# Minibinder mutations against an SCP2 sterol-binding domain

The target was an SCP2 sterol-binding domain-containing protein from Actinomycetota, possibly one domain of a larger protein. The site was a mostly helical surface toward its C-terminal end, where nonpolar side chains lay among threonines and lysines. All structures and binding outcomes described here were computed, and none was measured.

Target sequence: MSYLKNEEEVDTYIAEIFRRSMEHPAVGPKLKKAALKMRVDYTDPDTVMMVDMGSSQVLVGEAADEYPWDVALAMTADDGHKFWLGKLNFTVAMTKGKIRTKGPVTELLKLLPLAKPLFAQYEEILREDGRDDLLNVTR

Starting binder, 65 residues: SAYEEVLEKLAEILMVAKETGDEEFIEIAIKLFDSFVYGDPDNKPTEEEVEKALKLKKEYKERNS

This is the structural model for those sequences.
Amino acid sequence: MSYLKNEEEVDTYIAEIFRRSMEHPAVGPKLKKAALKMRVDYTDPDTVMMVDMGSSQVLVGEAADEYPWDVALAMTADDGHKFWLGKLNFTVAMTKGKIRTKGPVTELLKLLPLAKPLFAQYEEILREDGRDDLLNVTR
Amino acid sequence: SAYEEVLEKLAEILMVAKETGDEEFIEIAIKLFDSFVYGDPDNKPTEEEVEKALKLKKEYKERNS
Repeated sequence: MSYLKNEEEVDTYIAEIFRRSMEHPAVGPKLKKAALKMRVDYTDPDTVMMVDMGSSQVLVGEAADEYPWDVALAMTADDGHKFWLGKLNFTVAMTKGKIRTKGPVTELLKLLPLAKPLFAQYEEILREDGRDDLLNVTR
Repeated sequence: SAYEEVLEKLAEILMVAKETGDEEFIEIAIKLFDSFVYGDPDNKPTEEEVEKALKLKKEYKERNS
């Protein structure tokens, strides 16, 4: 069973932490300077997220699928969720093929340190929406 | 900055390691990157591991230049 049930939940939680990251005073300016167009193809549920760091846009669904990108990732939505809970090591997942990549991944890896201060904020997003059920990812 | 330069080099080592498929090189490259990014003292690479990773990166680049 997937943790997130549909595209709406991916948008409400995973896409939301990216929206908040762009407004974060320590993180947002660094993302805007990098100006990457990051595409993520999720499975289970099947949807696409697009993070345009240069224009501070986050899109989910059809609009994201048609959007130009610089770097692309593919993963299960469960792995995306675990990452933002701080429960998935991105470098291990990428090297083992759980997260597949296209394009200049080194540019994305240089931004990875910015994710750690956001893990607690992702938990807060879940708790604020009454979704404490999504915090337990022992699988 | 010096921080950004090191981070870029560690990311390059990680991508080279992934491309080789060498499990030992991959493990060292992950240790290097993650210890620098997350500051995990329990998973810090040894000097021998660092030297090995740099040697393997150099050999790979020479074979593929």

The starting binder met the target with two helices. From the first, Leu7, Glu8, Ala11, Leu14, Met15 and Lys18 covered a strip running from target Pro113 and Lys110 across Leu109 to Met94 and Thr95. From the second, Ile26, Ile30, Phe33, Val37 and Tyr38 followed a track from target Thr95 to Lys116, while Asp34 hydrogen-bonded to target Asn89 and Thr91. Each mutant was made from the best design so far, called the reference, and ranked against it for predicted binding.

1. Mutating binder phenylalanine 33 to tyrosine gave a mutant that ranked better. The second-helix ring still lay against target Thr91, Leu109 and Leu112, and its new hydroxyl formed a hydrogen bond to the Leu109 backbone. The gain probably came from adding a polar anchor without giving up aromatic packing. This mutant became the reference.

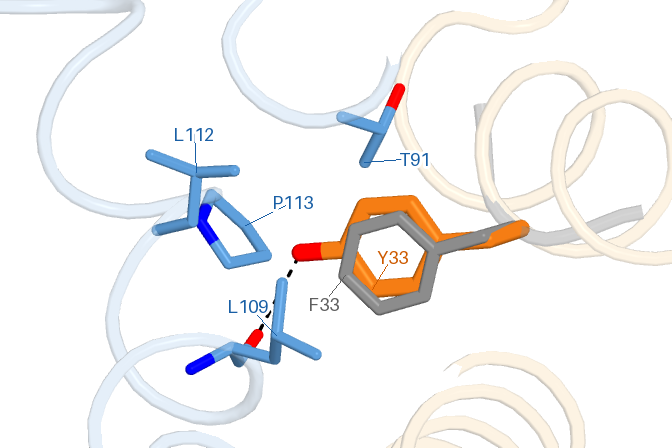
Phenylalanine 33 to tyrosine, with the old side chain in gray, the new one in orange, and target Thr91, Leu109, Leu112 and Pro113 in blue. Here and below, any dashes link polar atoms that lie close in one sampled model; the discussion ignores those that don't recur across predictions.

2. With binder isoleucine 30 changed to proline, the design ranked far worse. Proline kept contact with target Thr91 and Val92 but not Thr95. Elsewhere, binder Leu7, Leu14 and Met15 each lost a partner, while Ala11 reached target Thr106 and Lys18 hydrogen-bonded to target Thr101. Proline lacks a backbone amide hydrogen, so it may have distorted the second helix and shifted the whole interface. Ile30 stayed.

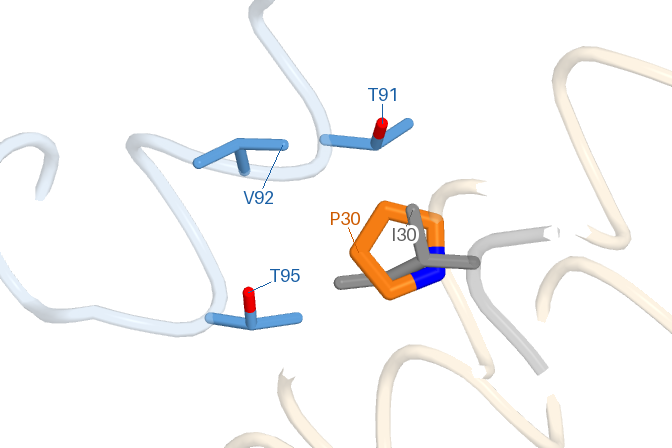
Isoleucine 30 to proline, beside target Thr91, Val92 and Thr95.

3. Binder arginine 63 to alanine ranked about the same. Neither side chain made steady contact with the target from this spot in the third helix, and the reference was kept.

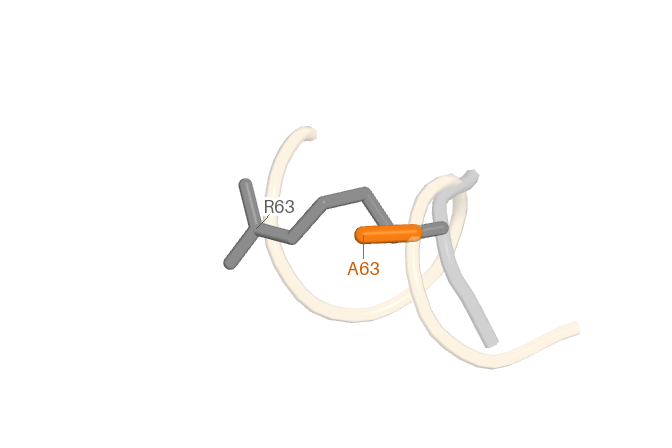
Arginine 63 to alanine, with no target residue near enough to draw.

4. The mutant carrying binder leucine 7 to glutamine ranked far worse and was dropped. Leucine had rested against target Lys110 and Pro113, whereas the mutant could not be placed reliably on the target. A polar amide was probably a poor match for the proline ring and the hydrocarbon stem of the lysine.

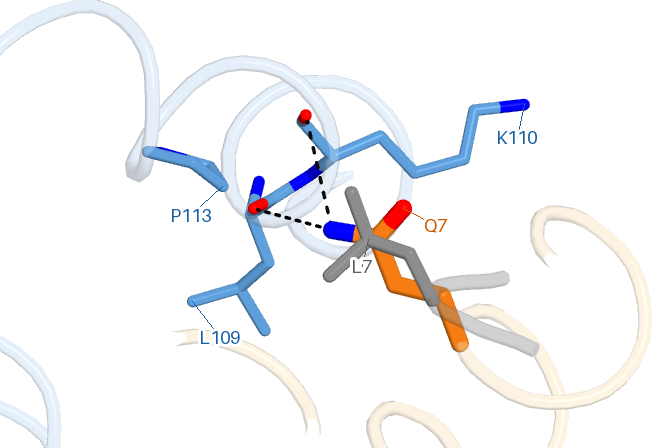
Leucine 7 to glutamine, near target Leu109, Lys110 and Pro113.

5. Binder alanine 11 to glutamate, combined with methionine 15 to glutamate, ranked far worse. Ala11 had touched target Leu109, and Met15 had spanned target Met94, Val105, Thr106 and Leu109. No dependable binding arrangement emerged for the mutant. Burying carboxylates on this largely nonpolar patch was likely costly, though the two mutations could not be judged separately. Neither was kept.

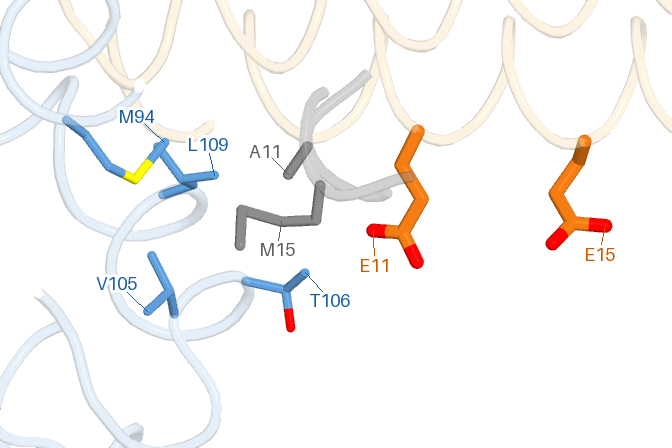
Alanine 11 to glutamate and methionine 15 to glutamate, overlaid on the reference pose by target Met94, Val105, Thr106 and Leu109.

6. Changing binder lysine 18 to glutamate and tyrosine 33 to phenylalanine produced a worse ranking. Glu18 only grazed target Met94 and Thr95, where lysine had packed, and binder Met15 lost Met94. Phe33 kept the ring contacts but not the hydrogen bond to target Leu109. Since that mutation undid the gain of mutant 1, the share due to Glu18 was unclear. The reference stood.

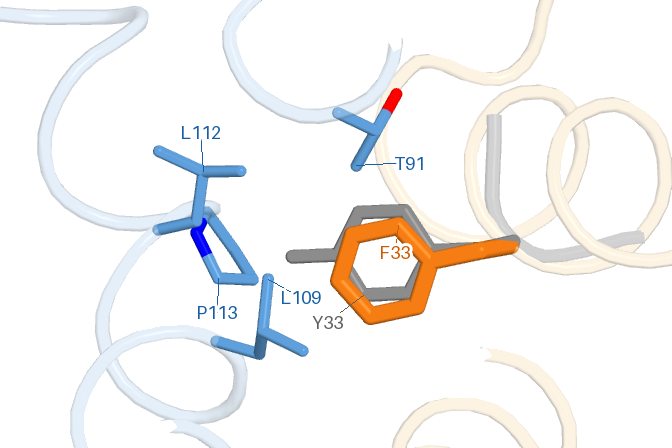
Tyrosine 33 to phenylalanine, with target Thr91, Leu109, Leu112 and Pro113.

7. Binder leucine 14 to phenylalanine together with tyrosine 38 to tryptophan ranked better. Phe14 took over leucine's contacts with target Thr91, Met94 and Leu109. Tyr38 had merely brushed target Leu112 and Lys116, but Trp38 packed against both, reached Phe119 and made a backbone hydrogen bond to Lys116. Binder Ile30 lost target Thr95. Larger rings plausibly filled the interface more fully, although neither mutation could be credited alone. Both entered the new reference.

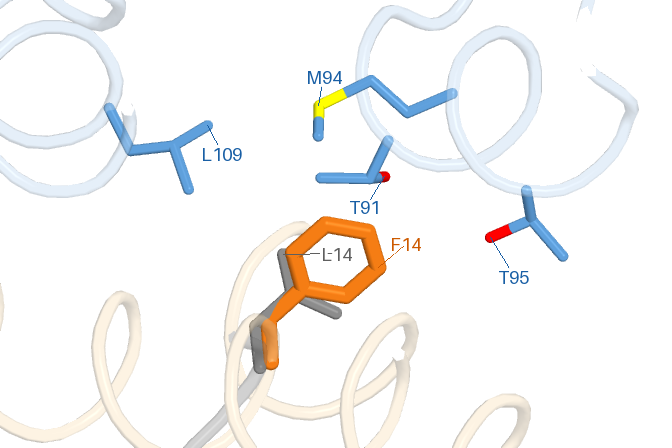
Leucine 14 to phenylalanine, with target Thr91, Met94, Thr95 and Leu109.

8. A mutant pairing binder leucine 7 to methionine with tryptophan 38 to glutamate ranked far worse. Met7 preserved the contacts with target Lys110 and Pro113. Glu38 formed a salt bridge with target Lys116, but the indole's packing and the backbone hydrogen bond were gone. An exposed charge pair may have been poor compensation for that buried surface, though methionine could also have contributed. Both mutations were discarded.

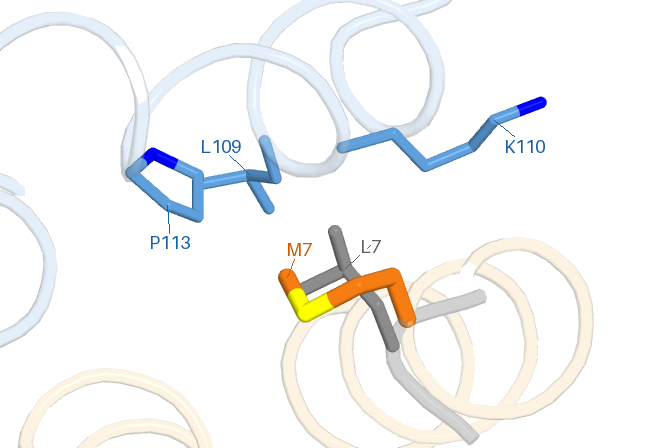
Leucine 7 to methionine, near target Leu109, Lys110 and Pro113.

9. Binder leucine 7 to aspartate ranked far worse. The packing on target Lys110 and Pro113 gave way to a complex with no trustworthy pose. Despite the nearby positive charge, this spot appeared to need nonpolar contact, as mutant 4 had suggested. Leu7 remained.

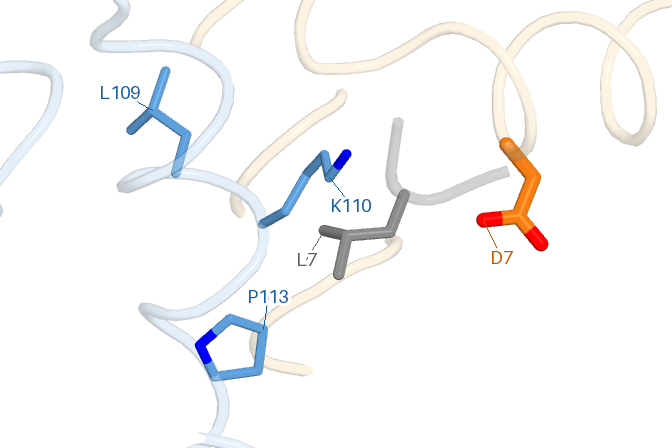
Leucine 7 to aspartate, overlaid on the reference pose by target Leu109, Lys110 and Pro113.

10. After binder tyrosine 33 was mutated to leucine, the ranking was far worse. Leucine hardly reached target Thr91 and Leu109, and lost both Leu112 and the backbone hydrogen bond. Binder Val37 picked up Leu112, evidently without making up the difference. The position seemed to need an aromatic ring's reach, and Tyr33 was retained.

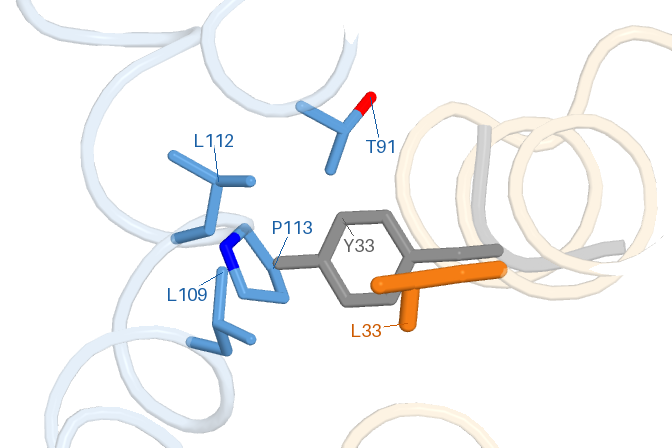
Tyrosine 33 to leucine, with target Thr91, Leu109, Leu112 and Pro113.

11. Binder phenylalanine 14 to glutamate ranked far worse and was set aside. The ring had sat on target Thr91, Met94 and Leu109, and without it the binder's placement became uncertain. A carboxylate there would probably have shed its water without finding a countercharge.

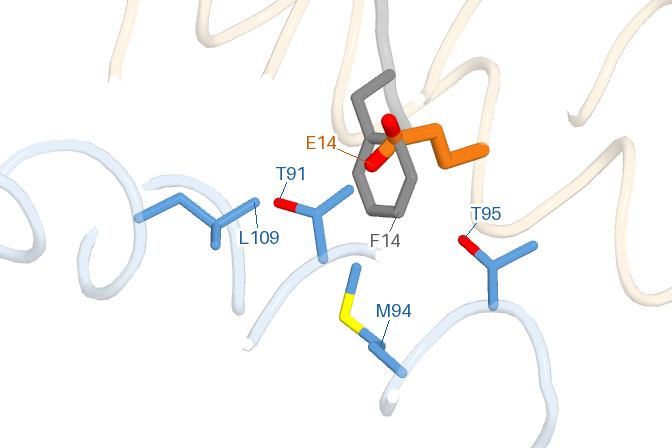
Phenylalanine 14 to glutamate, with target Thr91, Met94, Thr95 and Leu109.

12. Together, binder leucine 7 to tryptophan and tyrosine 33 to phenylalanine ranked far worse. The contacts around target Lys110, Pro113 and Leu109 could no longer be modelled with confidence. Earlier designs had docked with Phe33, so an oversized Trp7 was the likelier cause, though it was not tested alone. The reference was unchanged.

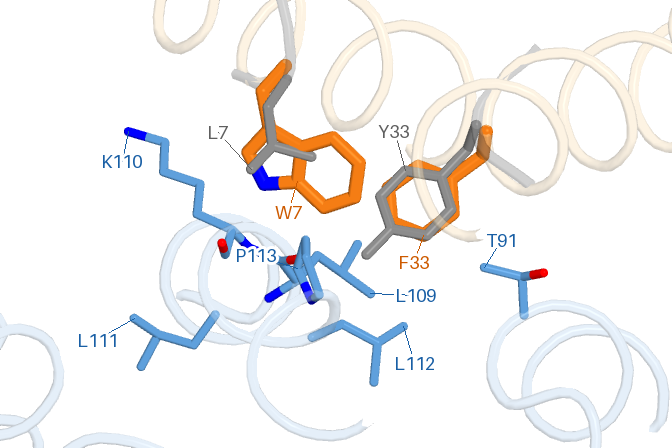
Leucine 7 to tryptophan and tyrosine 33 to phenylalanine, around target Thr91, Leu109, Lys110, Leu112 and Pro113.

13. The binder mutation alanine 11 to leucine ranked far worse. Leucine kept target Leu109 and added Lys110, but binder Leu7 lost target Pro113, Phe14 lost Thr91, and Met15 lost Met94. The extra bulk probably propped the first helix away from the surface, so Ala11 was kept.

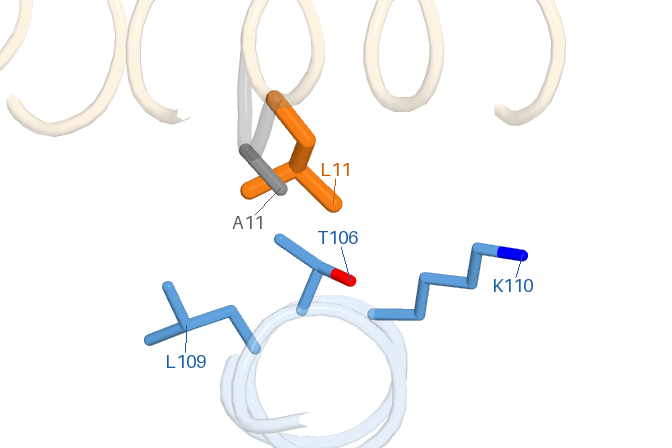
Alanine 11 to leucine, next to target Thr106, Leu109 and Lys110.

14. Binder glutamate 12 to glutamine left the ranking essentially unchanged. Both side chains only skimmed target Thr106, suggesting that charge mattered little at this edge. The mutation was not carried forward.

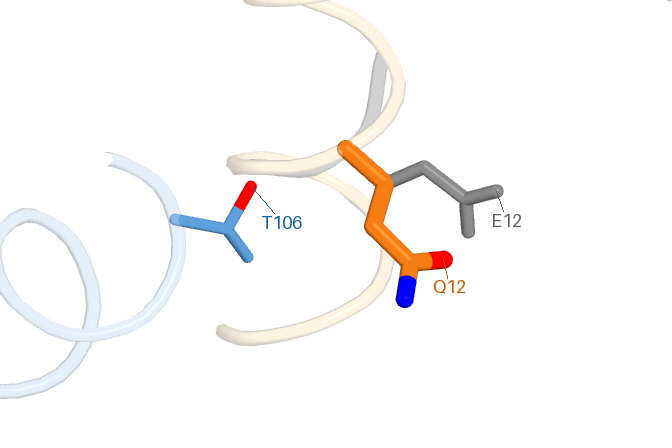
Glutamate 12 to glutamine, near target Thr106.

15. With binder leucine 10 mutated to tyrosine, the design ranked better and became the reference. Neither residue steadily touched the target from this first-helix position, so the contacts did not explain the gain. An effect on the binder's own packing was one possibility.

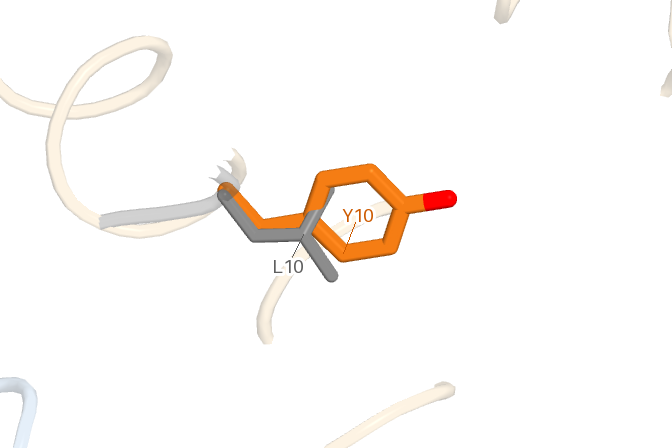
Leucine 10 to tyrosine, with no target residue close enough to show.

16. Binder phenylalanine 14 to methionine ranked far worse. Methionine still touched target Thr91, Met94 and Leu109, although binder Met15 lost Met94. That small difference hardly accounted for the drop, but a flexible chain may have supported the patch less well than a rigid ring. Phe14 stayed.

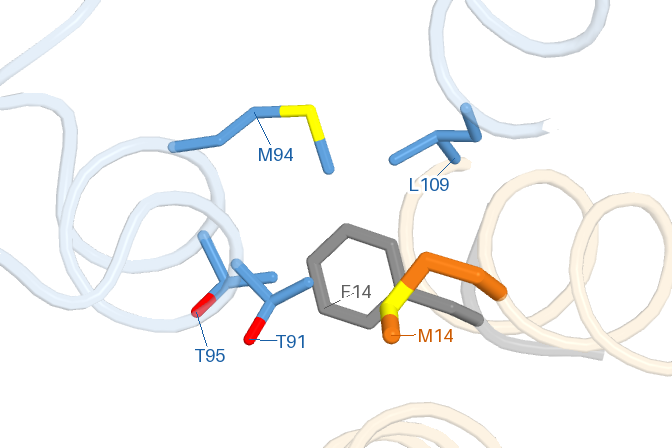
Phenylalanine 14 to methionine, with target Thr91, Met94, Thr95 and Leu109.

17. Mutating binder lysine 44 to proline made no real difference to the ranking. Neither residue held a target contact, and the loop presumably accommodated proline more easily than the helix had in mutant 2. The mutation was not adopted.

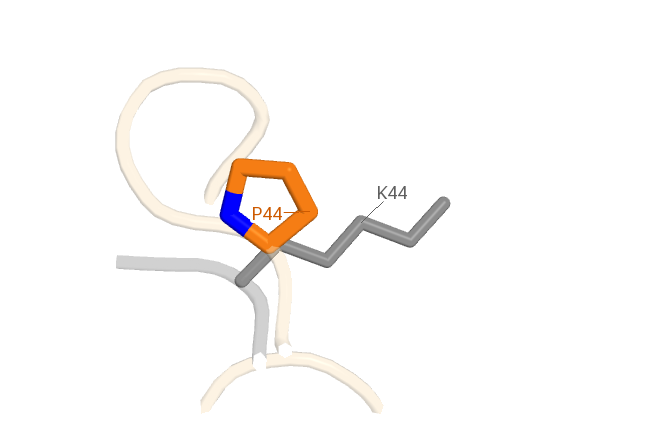
Lysine 44 to proline, with no target residue in drawing range.

The best design overall was mutant 15, which carried Tyr10, Phe14, Tyr33 and Trp38. It ranked far better than the start, and its interface was predicted with confidence.

Final binder: SAYEEVLEKYAEIFMVAKETGDEEFIEIAIKLYDSFVWGDPDNKPTEEEVEKALKLKKEYKERNS

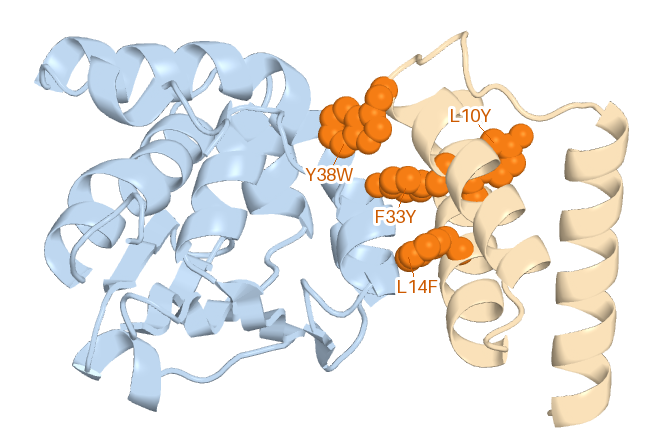
The final complex, with the target in pale blue, the binder in pale orange and side chains that differ from the start as orange spheres.

The predictions favored a closely fitted, mostly nonpolar face centered on target Leu109. On the binder's first helix, that meant leucine at 7 against target Lys110 and Pro113, a small residue at 11, and phenylalanine at 14 with Met15 beside it over target Met94 and Leu109. Tyr10 helped without steady contact. On the second helix, they favored tyrosine at 33 for its ring and its hydrogen bond to the target backbone, and tryptophan at 38 against target Leu112, Lys116 and Phe119, though Trp38 was never tested alone. Binder Asp34 still hydrogen-bonded to target Asn89 and Thr91, and Glu8 formed a salt bridge with target Lys110, but neither was varied. The predictions argued against charged or polar replacements in the nonpolar core, even beside target lysines, and against bulk at 11, methionine at 14, leucine at 33 and proline in the second helix.